Designing a minibinder against a YwqH-like protein from Parageobacillus

The surface that the binder covers on this YwqH-like family protein runs along the target's helices and across a loop bearing a proline and a tryptophan. It mixes leucines, isoleucines and aromatic rings with polar and charged side chains. The binder, 92 residues long, lays two helices against it.

Target sequence: MSLSSLYALLREKERQLMRLQTCESQLRQCQSEFFQQEHLCTKPELTAKTWHGNRAEQLDSLRDSGILWQYRVIEHVQFDDTLQALRNKIIQLQNEISELRSSIAYLEAKQAEMLKQQN

Starting binder: DADDDDDADDDDDDAAAIAALLAESTDPLDTMESLLDLLEAFLAIAKDDDDDDEDDDDDIDEADKQIIKMKSKFDDAKDILDNVEDAMADGD

Co-folded model of the target and the binder:
Amino acid sequence: MSLSSLYALLREKERQLMRLQTCESQLRQCQSEFFQQEHLCTKPELTAKTWHGNRAEQLDSLRDSGILWQYRVIEHVQFDDTLQALRNKIIQLQNEISELRSSIAYLEAKQAEMLKQQN
Amino acid sequence: DADDDDDADDDDDDAAAIAALLAESTDPLDTMESLLDLLEAFLAIAKDDDDDDEDDDDDIDEADKQIIKMKSKFDDAKDILDNVEDAMADGD
């Protein structure tokens, strides 16, 4: 594989890494915003004097057992699972980049040695 | 206890609807959209109640605004998650 091909591959992997790191930052910010806004799932309170007995219980059940529960699944399970997969891919890509840089440095040194022998 | 109330079936119907939504979907974001649609429908029925208390209507209107905000928040999250999956696949 030529040095020019290795340089092109390295630049592509560096682009991919920057894209993944931007994605990680966006997703962590999204999760933080979900954390801060969790209380909105049960607001405004409607059950005190607004509603009759069974309707108030139905509203509370939908908000607490449905919406808030599912919000927490997204907030903690789905986001954490995606962040873990994303972190694993970032580590894999960082290792691939490190190996490419080592291969390129070796071939650059070998090419430079061959040019010295020609002179 | 001979106090068998027909309204107990209404509570079971709502709980069954929530349980069915949770059981049908494995995608939490799609499930959340369905739950928010159900809440929106529930509030529409409650607002149609003939008790003409403007304070109650203001609270229901605020709850409707919160539903719109939550739907937008989950749409944004879905877009971010889709982009993350695309970015991870890009290197394959």

All structures and binding changes here are computational predictions, unconfirmed by measurement. Each design is compared with the baseline, the best design so far, and its mutations carry forward only if it becomes the new baseline. Mutated residues always belong to the binder, and the residues they touch belong to the target.

1. Binder Leu39 lies against target Leu62 and Ile67, and Ile80 against Leu27 and Cys30. What does L39Y/I80M do? Result: Computed binding is about unchanged. Both keep their partners, while Tyr39 adds Leu59 and a hydrogen bond to Arg63, and Met80 adds Gln26. These sites apparently have room for longer side chains without rewarding them.

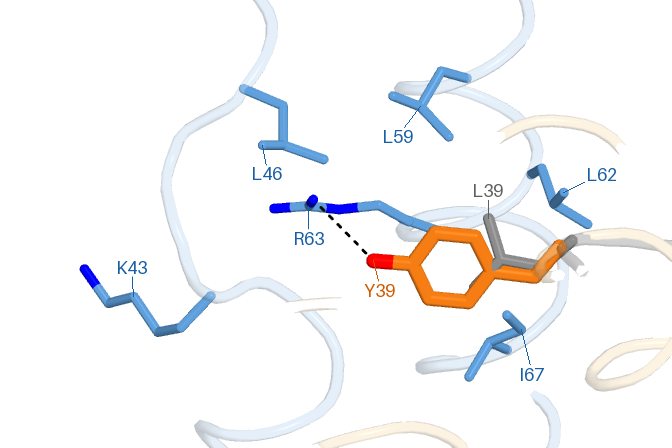
L39Y near target Leu62, Arg63 and Ile67, with the old side chain gray, the new one orange and target residues blue. Each close-up shows one of several predicted models, with close polar atoms joined by dashes; some don't hold up in repeat predictions, and the text doesn't count them.

2. Binder Asp27 grazes target Gln78, and Thr31 rests on Gln70. How does D27E/T31I fare? Result: The pair is predicted to be harmless, with no gain. The new residues touch the same glutamines, suggesting that the threonine hydroxyl is dispensable.

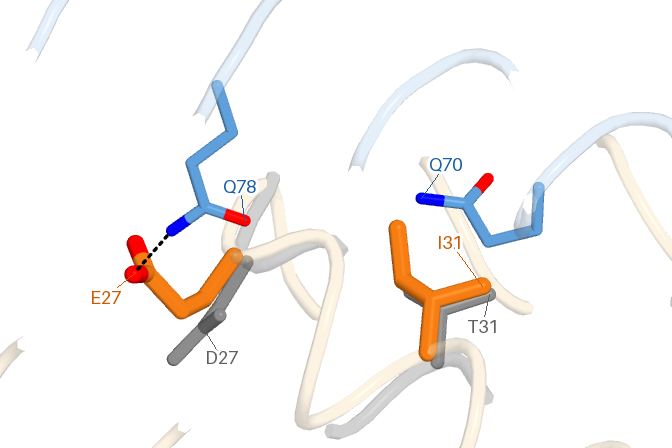
T31I and D27E beside target Gln70 and Gln78.

3. Binder Leu29 touches target Ile74, Met88 sits among Ala85, Leu86 and Lys89, and Asp92 forms a salt bridge with Lys89. What follows from L29Y/M88Y/D92N? Result: The design is far inferior by the score. No reliable binding pose emerges, so its contacts cannot be read. The rigid rings may fit poorly, and asparagine lacks the charge for a salt bridge, but the causes cannot be separated.

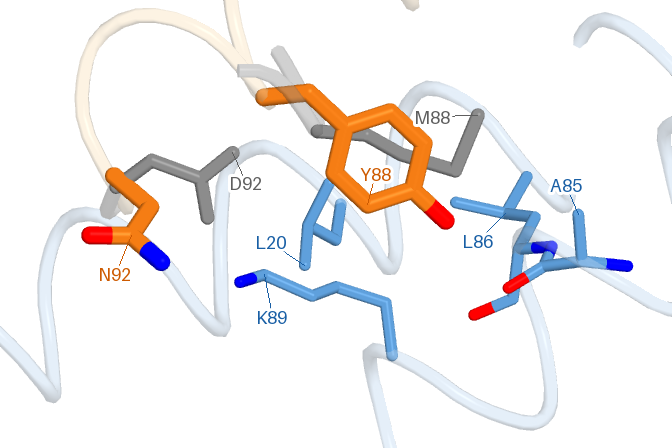
M88Y and D92N, laid onto the baseline's pose, near target Ala85, Leu86 and Lys89.

4. Binder Met32 nestles among target Ile67, Gln70, Tyr71 and Ile74, Glu62 touches Pro44, and Asn83 skims Arg19, Cys23 and Gln26. What about M32Y/E62Y/N83Y? Result: Computed binding goes down. Tyr32 and Tyr62 keep the old partners and Tyr83 hydrogen-bonds to Arg19, but binder Pro28 leaves target Ile74 and Gln78. A ring at 32 may crowd that neighborhood.

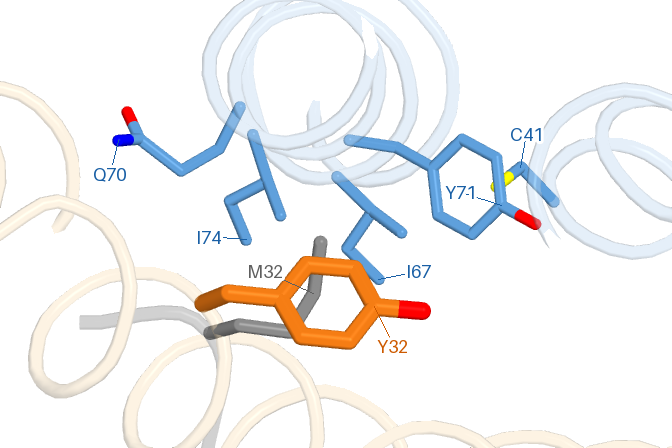
M32Y among target Ile67, Gln70, Tyr71 and Ile74.

5. Binder Asp56 contacts target Thr50, Ala87 contacts Arg19, and Lys73 lies along Phe34 and Tyr71 while hydrogen-bonding to Gln37. How does D56G/K73R/A87I compare? Result: It is predicted to weaken binding greatly. Gly56 nearly loses Thr50, Arg73 loses Tyr71, and Ile87 adds Leu20. Binder Leu81 also comes away from target Gln78 and Phe79. Glycine may loosen the second helix, or the larger residues may displace it.

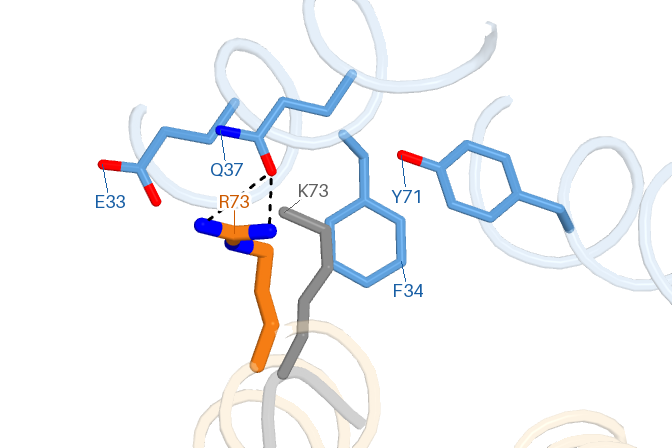
K73R near target Glu33, Phe34, Gln37 and Tyr71.

6. Binder Met32 occupies the patch around target Ile67 and Tyr71, and Asn83 lightly touches Arg19. What is the effect of M32L/N83D? Result: The design is level with the baseline by the score. Leu32 keeps methionine's partners, so another aliphatic side chain seems to serve. Asp83 forms a salt bridge with Arg19, perhaps too exposed to water to matter much.

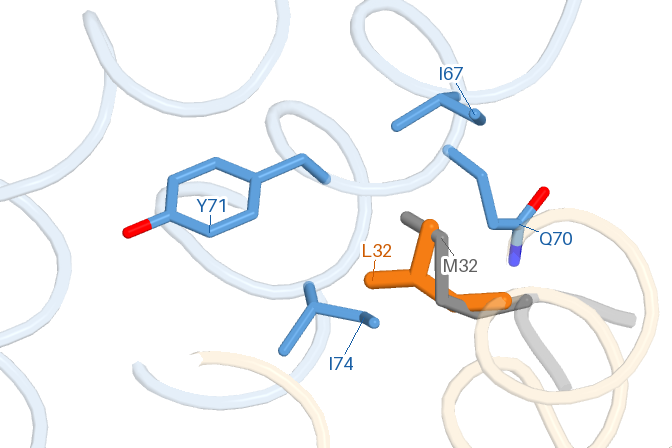
M32L against target Ile67, Gln70, Tyr71 and Ile74.

7. Binder Asp10 brushes target Gln58, Leu29 touches Ile74, and Phe42 meets Trp51, Gln58 and Leu59. What happens with D10E/L29A/F42W? Result: Computed binding hardly moves. Glu10 and Ala29 make no lasting contact, and the pose shifts. Trp42 lies against Leu46, Leu62, Arg63 and Ile67 and hydrogen-bonds to the backbone of Leu59. The new packing may offset what is lost.

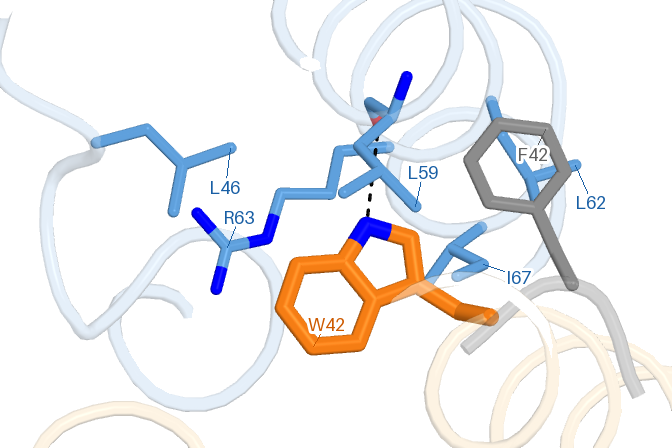
F42W near target Leu46, Leu59, Leu62 and Ile67, with the old binder laid onto the new pose.

8. Binder Asp27 is at the edge of target Gln78, and Leu35 covers Gly66, Ile67 and Gln70. Where does D27S/L35V lead? Result: The pair is predicted to be harmful. Ser27 has no stable partner, and Val35 only just reaches Ile67. A target glycine leaves space for a binder side chain to fill, and valine is probably too short.

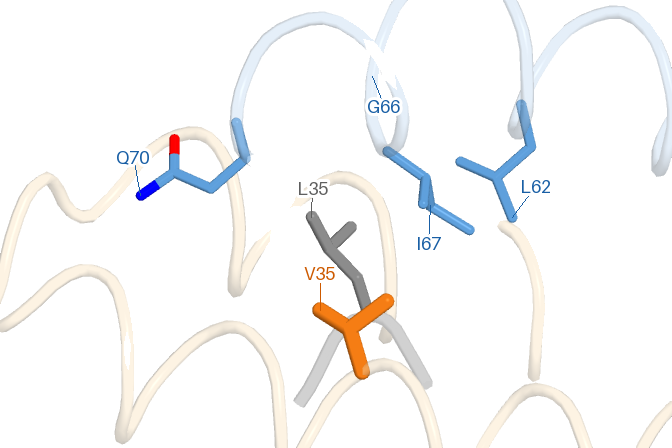
L35V opposite target Gly66, Ile67 and Gln70.

9. Binder Met70 rests on target Cys41, while Asp27 grazes Gln78 and Gly91 grazes Gln16 and Lys89. How does D27E/M70V/G91N perform? Result: It is inferior by the score. Val70 trades Cys41 for Leu40 and Tyr71, Asn91 touches Leu93, and Glu27 makes no lasting contact. Since D27E is tolerated in design 2, suspicion falls on the others, perhaps on valine's short reach and poor fit to helices.

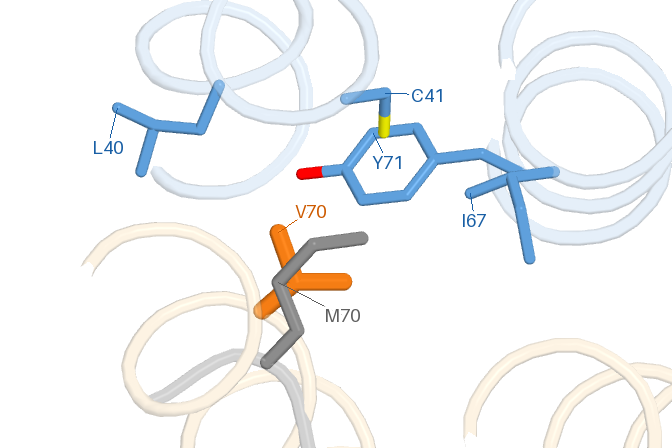
M70V near target Leu40, Cys41 and Tyr71.

10. Binder Leu38 touches target Leu62, Phe42 touches Trp51, Gln58 and Leu59, and Lys73 hydrogen-bonds to Gln37 beside Phe34 and Tyr71. What comes of L38E/F42Y/K73I? Result: Predicted binding holds steady. Glu38 still touches Leu62, Tyr42 lies on Gln58 and Leu62, and Ile73 stays against Phe34 and Gln37. Lysine's charge and hydrogen bond therefore seem unnecessary.

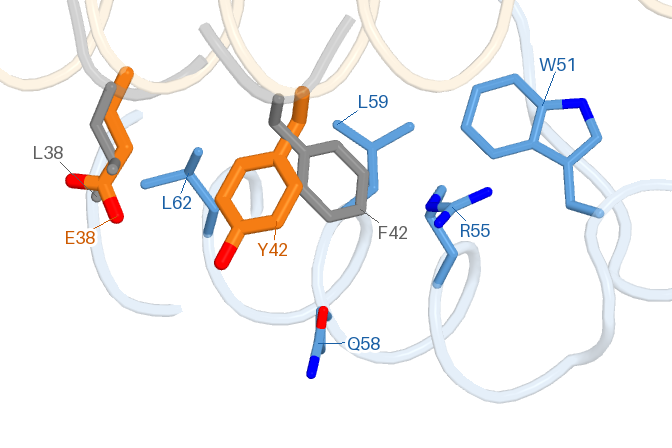
F42Y and L38E near target Trp51, Gln58, Leu59 and Leu62.

11. Binder Ala63 touches target Pro44, Leu81 fits among Leu27, Gln78, Phe79 and Thr82, and Gly91 skims Gln16 and Lys89. What does A63V/L81N/G91E bring? Result: Computed binding goes down sharply. Val63 keeps Pro44 and Glu91 stays peripheral, but Asn81 retains only a faint touch on Thr82. A polar amide in this largely hydrophobic pocket is the likeliest cause, though binder Asp92 also loses its salt bridge to target Lys89.

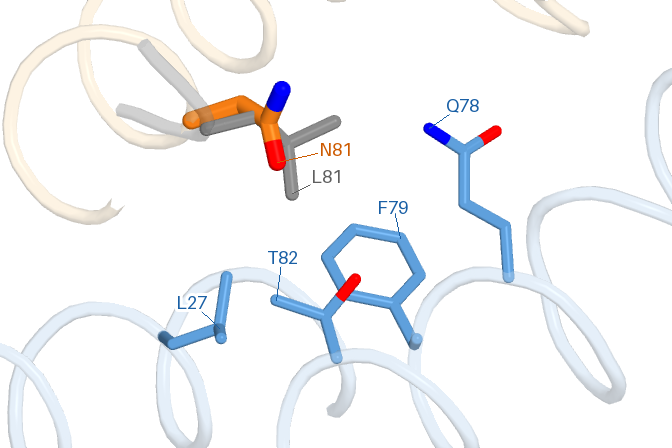
L81N near target Leu27, Gln78, Phe79 and Thr82.

12. Binder Ser25 has no regular partner, Asp56 contacts target Thr50, and Ala63 contacts Pro44. What does S25T/D56Q/A63M do? Result: It is predicted to strengthen binding and becomes the baseline. Met63 reaches past Pro44 to Trp51, Leu59 and Arg63. Gln56 hydrogen-bonds to the backbone of Thr50 and lies against Trp51, while Thr25 remains free. The longer side chains plausibly fill space around the target loop, though neither is tested alone.

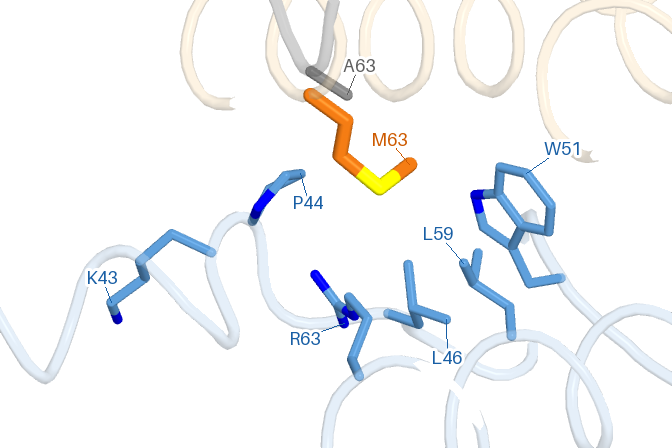
A63M among target Pro44, Trp51, Leu59 and Arg63.

13. Binder Pro28 sits on target Val73, Ile74 and Gln78, and Ala77 on Phe34 and Phe79. How does P28K/A77L fare? Result: The score shows no real difference. Lys28 keeps proline's partners, and Leu77 adds Cys30. The first helix gains contacts at target Gln78 and Asp81 but sheds some at Gln70 and Ile74, which may be an even trade.

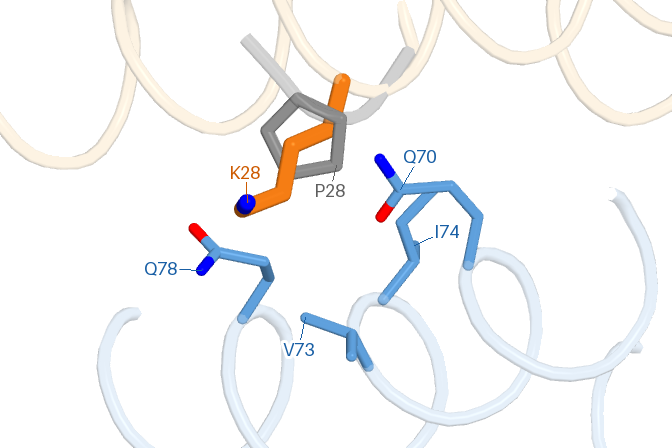
P28K beside target Val73, Ile74 and Gln78.

14. Binder Leu22 makes no consistent contact, and Leu35 covers target Gly66, Ile67 and Gln70. What about L22A/L35I? Result: The mutations are predicted to be harmless, without improving anything. Ala22 stays clear of the target, and Ile35 preserves the packing that valine loses in design 8. Size seems to matter more than branching here.

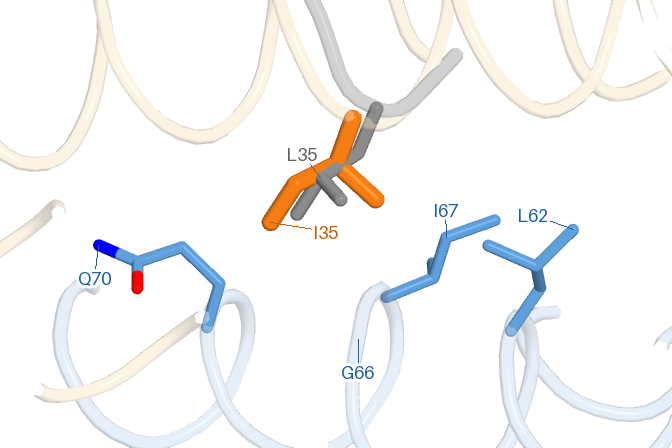
L35I opposite target Gly66, Ile67 and Gln70.

15. Binder Met70 contacts target Cys41, and Ala77 faces Phe34 and Phe79. What follows from M70I/A77G? Result: The pair is predicted to weaken binding. Ile70 keeps Cys41 and adds Leu40, but Gly77 only brushes Cys30 and Phe79. Glycine removes a methyl group from the aromatic patch and destabilizes helices, making it a likely cause. Isoleucine, branched near the backbone like valine, may contribute.

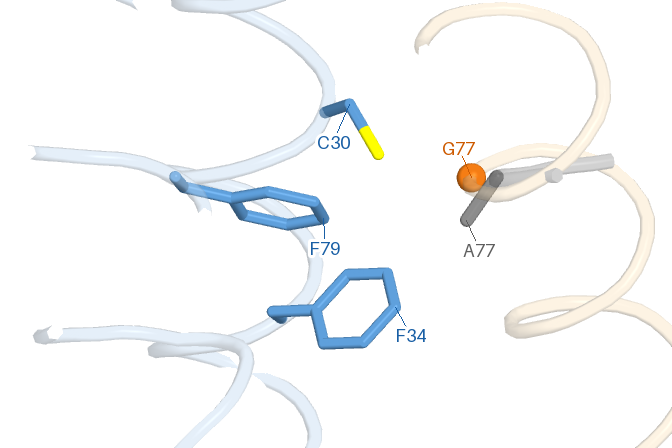
A77G near target Cys30, Phe34 and Phe79.

16. Binder Leu38 touches target Leu62, Ala46 touches Arg55, and Ala77 touches Phe34 and Phe79. How does L38D/A46I/A77L compare? Result: Computed binding stays much the same. Asp38 loses contact, Ile46 meets Trp51, and Leu77 again adds Cys30. Together with design 10, this suggests that position 38 contributes little.

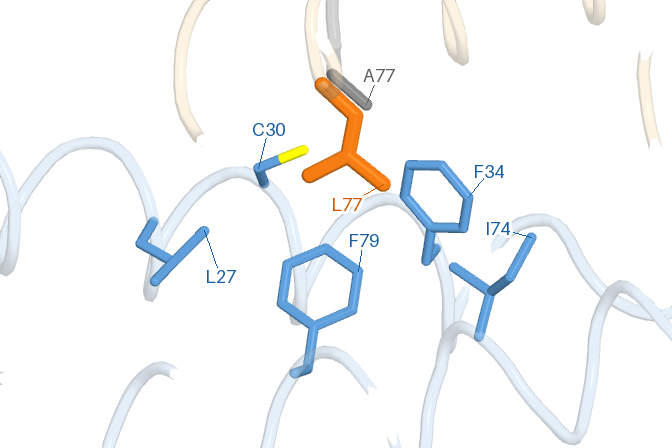
A77L among target Cys30, Phe34 and Phe79.

17. Binder Glu62 rests on target Pro44, and Gly91 lightly touches Gln16 and Lys89. What is the effect of E62Q/G91A? Result: The design matches the baseline by the score. Gln62 keeps Pro44, a contact that presumably needs no charge, and Ala91 settles against Gln16 without evident benefit.

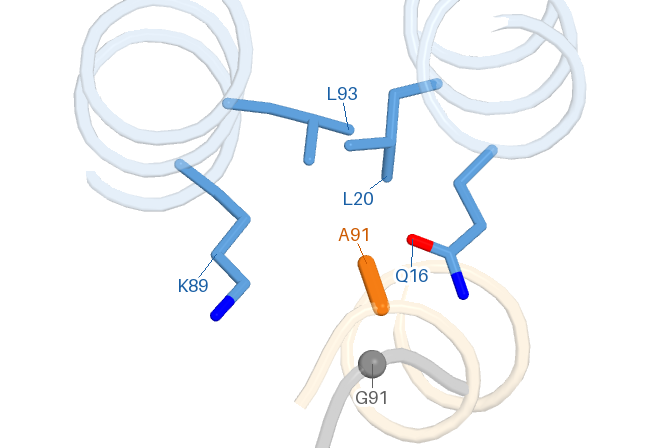
G91A near target Gln16 and Lys89.

18. Binder Pro28 lies on target Val73, Ile74 and Gln78, and Gln66 grazes Leu40. What happens with P28K/Q66N? Result: The design is superior by the score and becomes the baseline. Asn66 packs against Leu40 and hydrogen-bonds to the backbone of Lys43. Lys28 adds Gln70, and binder Thr25 hydrogen-bonds to target Gln78. Because P28K brings no gain alongside A77L in design 13, the shorter amide at 66 may be decisive, although the mutations could act together.

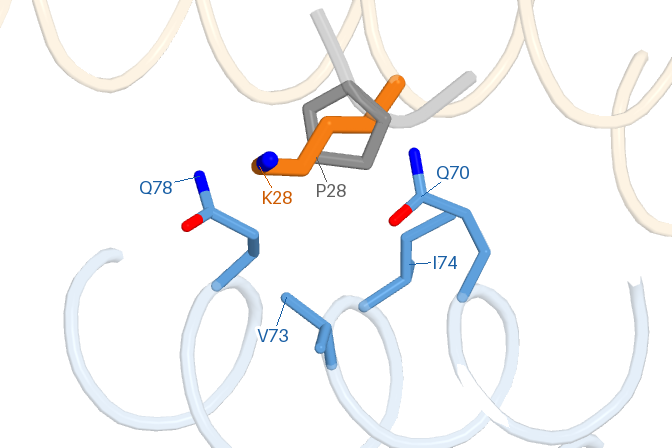
P28K against target Gln70, Val73, Ile74 and Gln78.

19. Binder Leu21 now touches target Asp81 and Thr82, Met70 touches Leu40 and Cys41, and Phe74 touches Phe34 and Tyr71. Where does L21K/M70L/F74I lead? Result: Predicted binding is essentially unchanged. Lys21 forms a salt bridge with Asp81 and Leu70 adds Tyr71, whereas Ile74 scarcely reaches Phe34. These gains may balance the lost aromatic packing.

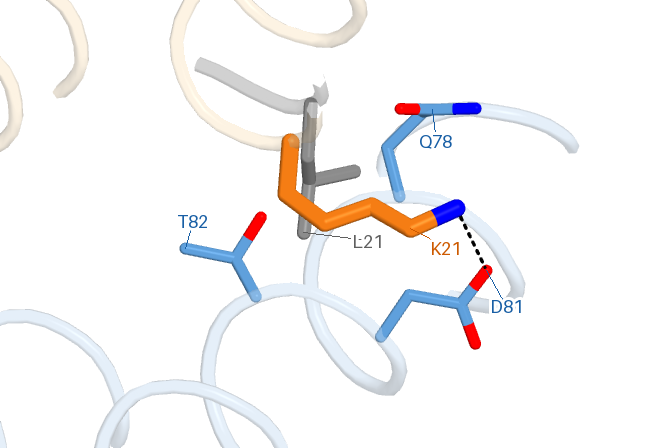
L21K near target Gln78, Asp81 and Thr82.

The best design overall is design 18, which carries S25T/P28K/D56Q/A63M/Q66N. It is far superior to the start by the score, and its interface is modelled with confidence.

Final binder: DADDDDDADDDDDDAAAIAALLAETTDKLDTMESLLDLLEAFLAIAKDDDDDDEDQDDDIDEMDKNIIKMKSKFDDAKDILDNVEDAMADGD

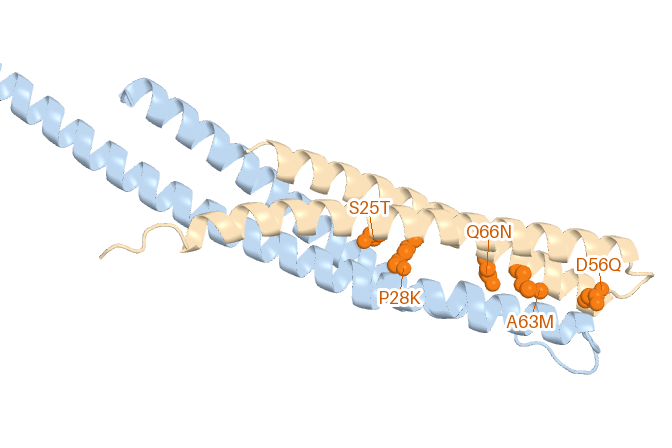
The final complex, with the target pale blue, the binder pale orange and side chains that differ from the start as orange spheres.

What does this target want? With the caution that every design changes several residues, the predictions favor a hydrophobic strip on each binder helix. On the first, they favor methionine or leucine at 32 against target Ile67, Tyr71 and Ile74, and leucine or isoleucine at 35 over target Gly66. Leucine or tyrosine serves at 39, and phenylalanine, tyrosine or tryptophan at 42. On the second, they favor methionine or leucine at 70, alanine or leucine at 77 facing target Phe34, and retaining Leu81, which starts out beside target Leu27 and Phe79.

Around the target loop, the predictions favor binder Met63 reaching toward target Trp51, with binder Gln56 and Asn66 hydrogen-bonding to the target backbone. Binder Thr25 and Lys28, near target Gln78, accompany these gains. Added salt bridges at the edges bring no clear predicted benefit. The mutations to avoid, on this evidence, are glycine at 56 or 77, valine at 35, valine or isoleucine at 70, asparagine at 81 and, less certainly, tyrosine at 29, 32 or 88.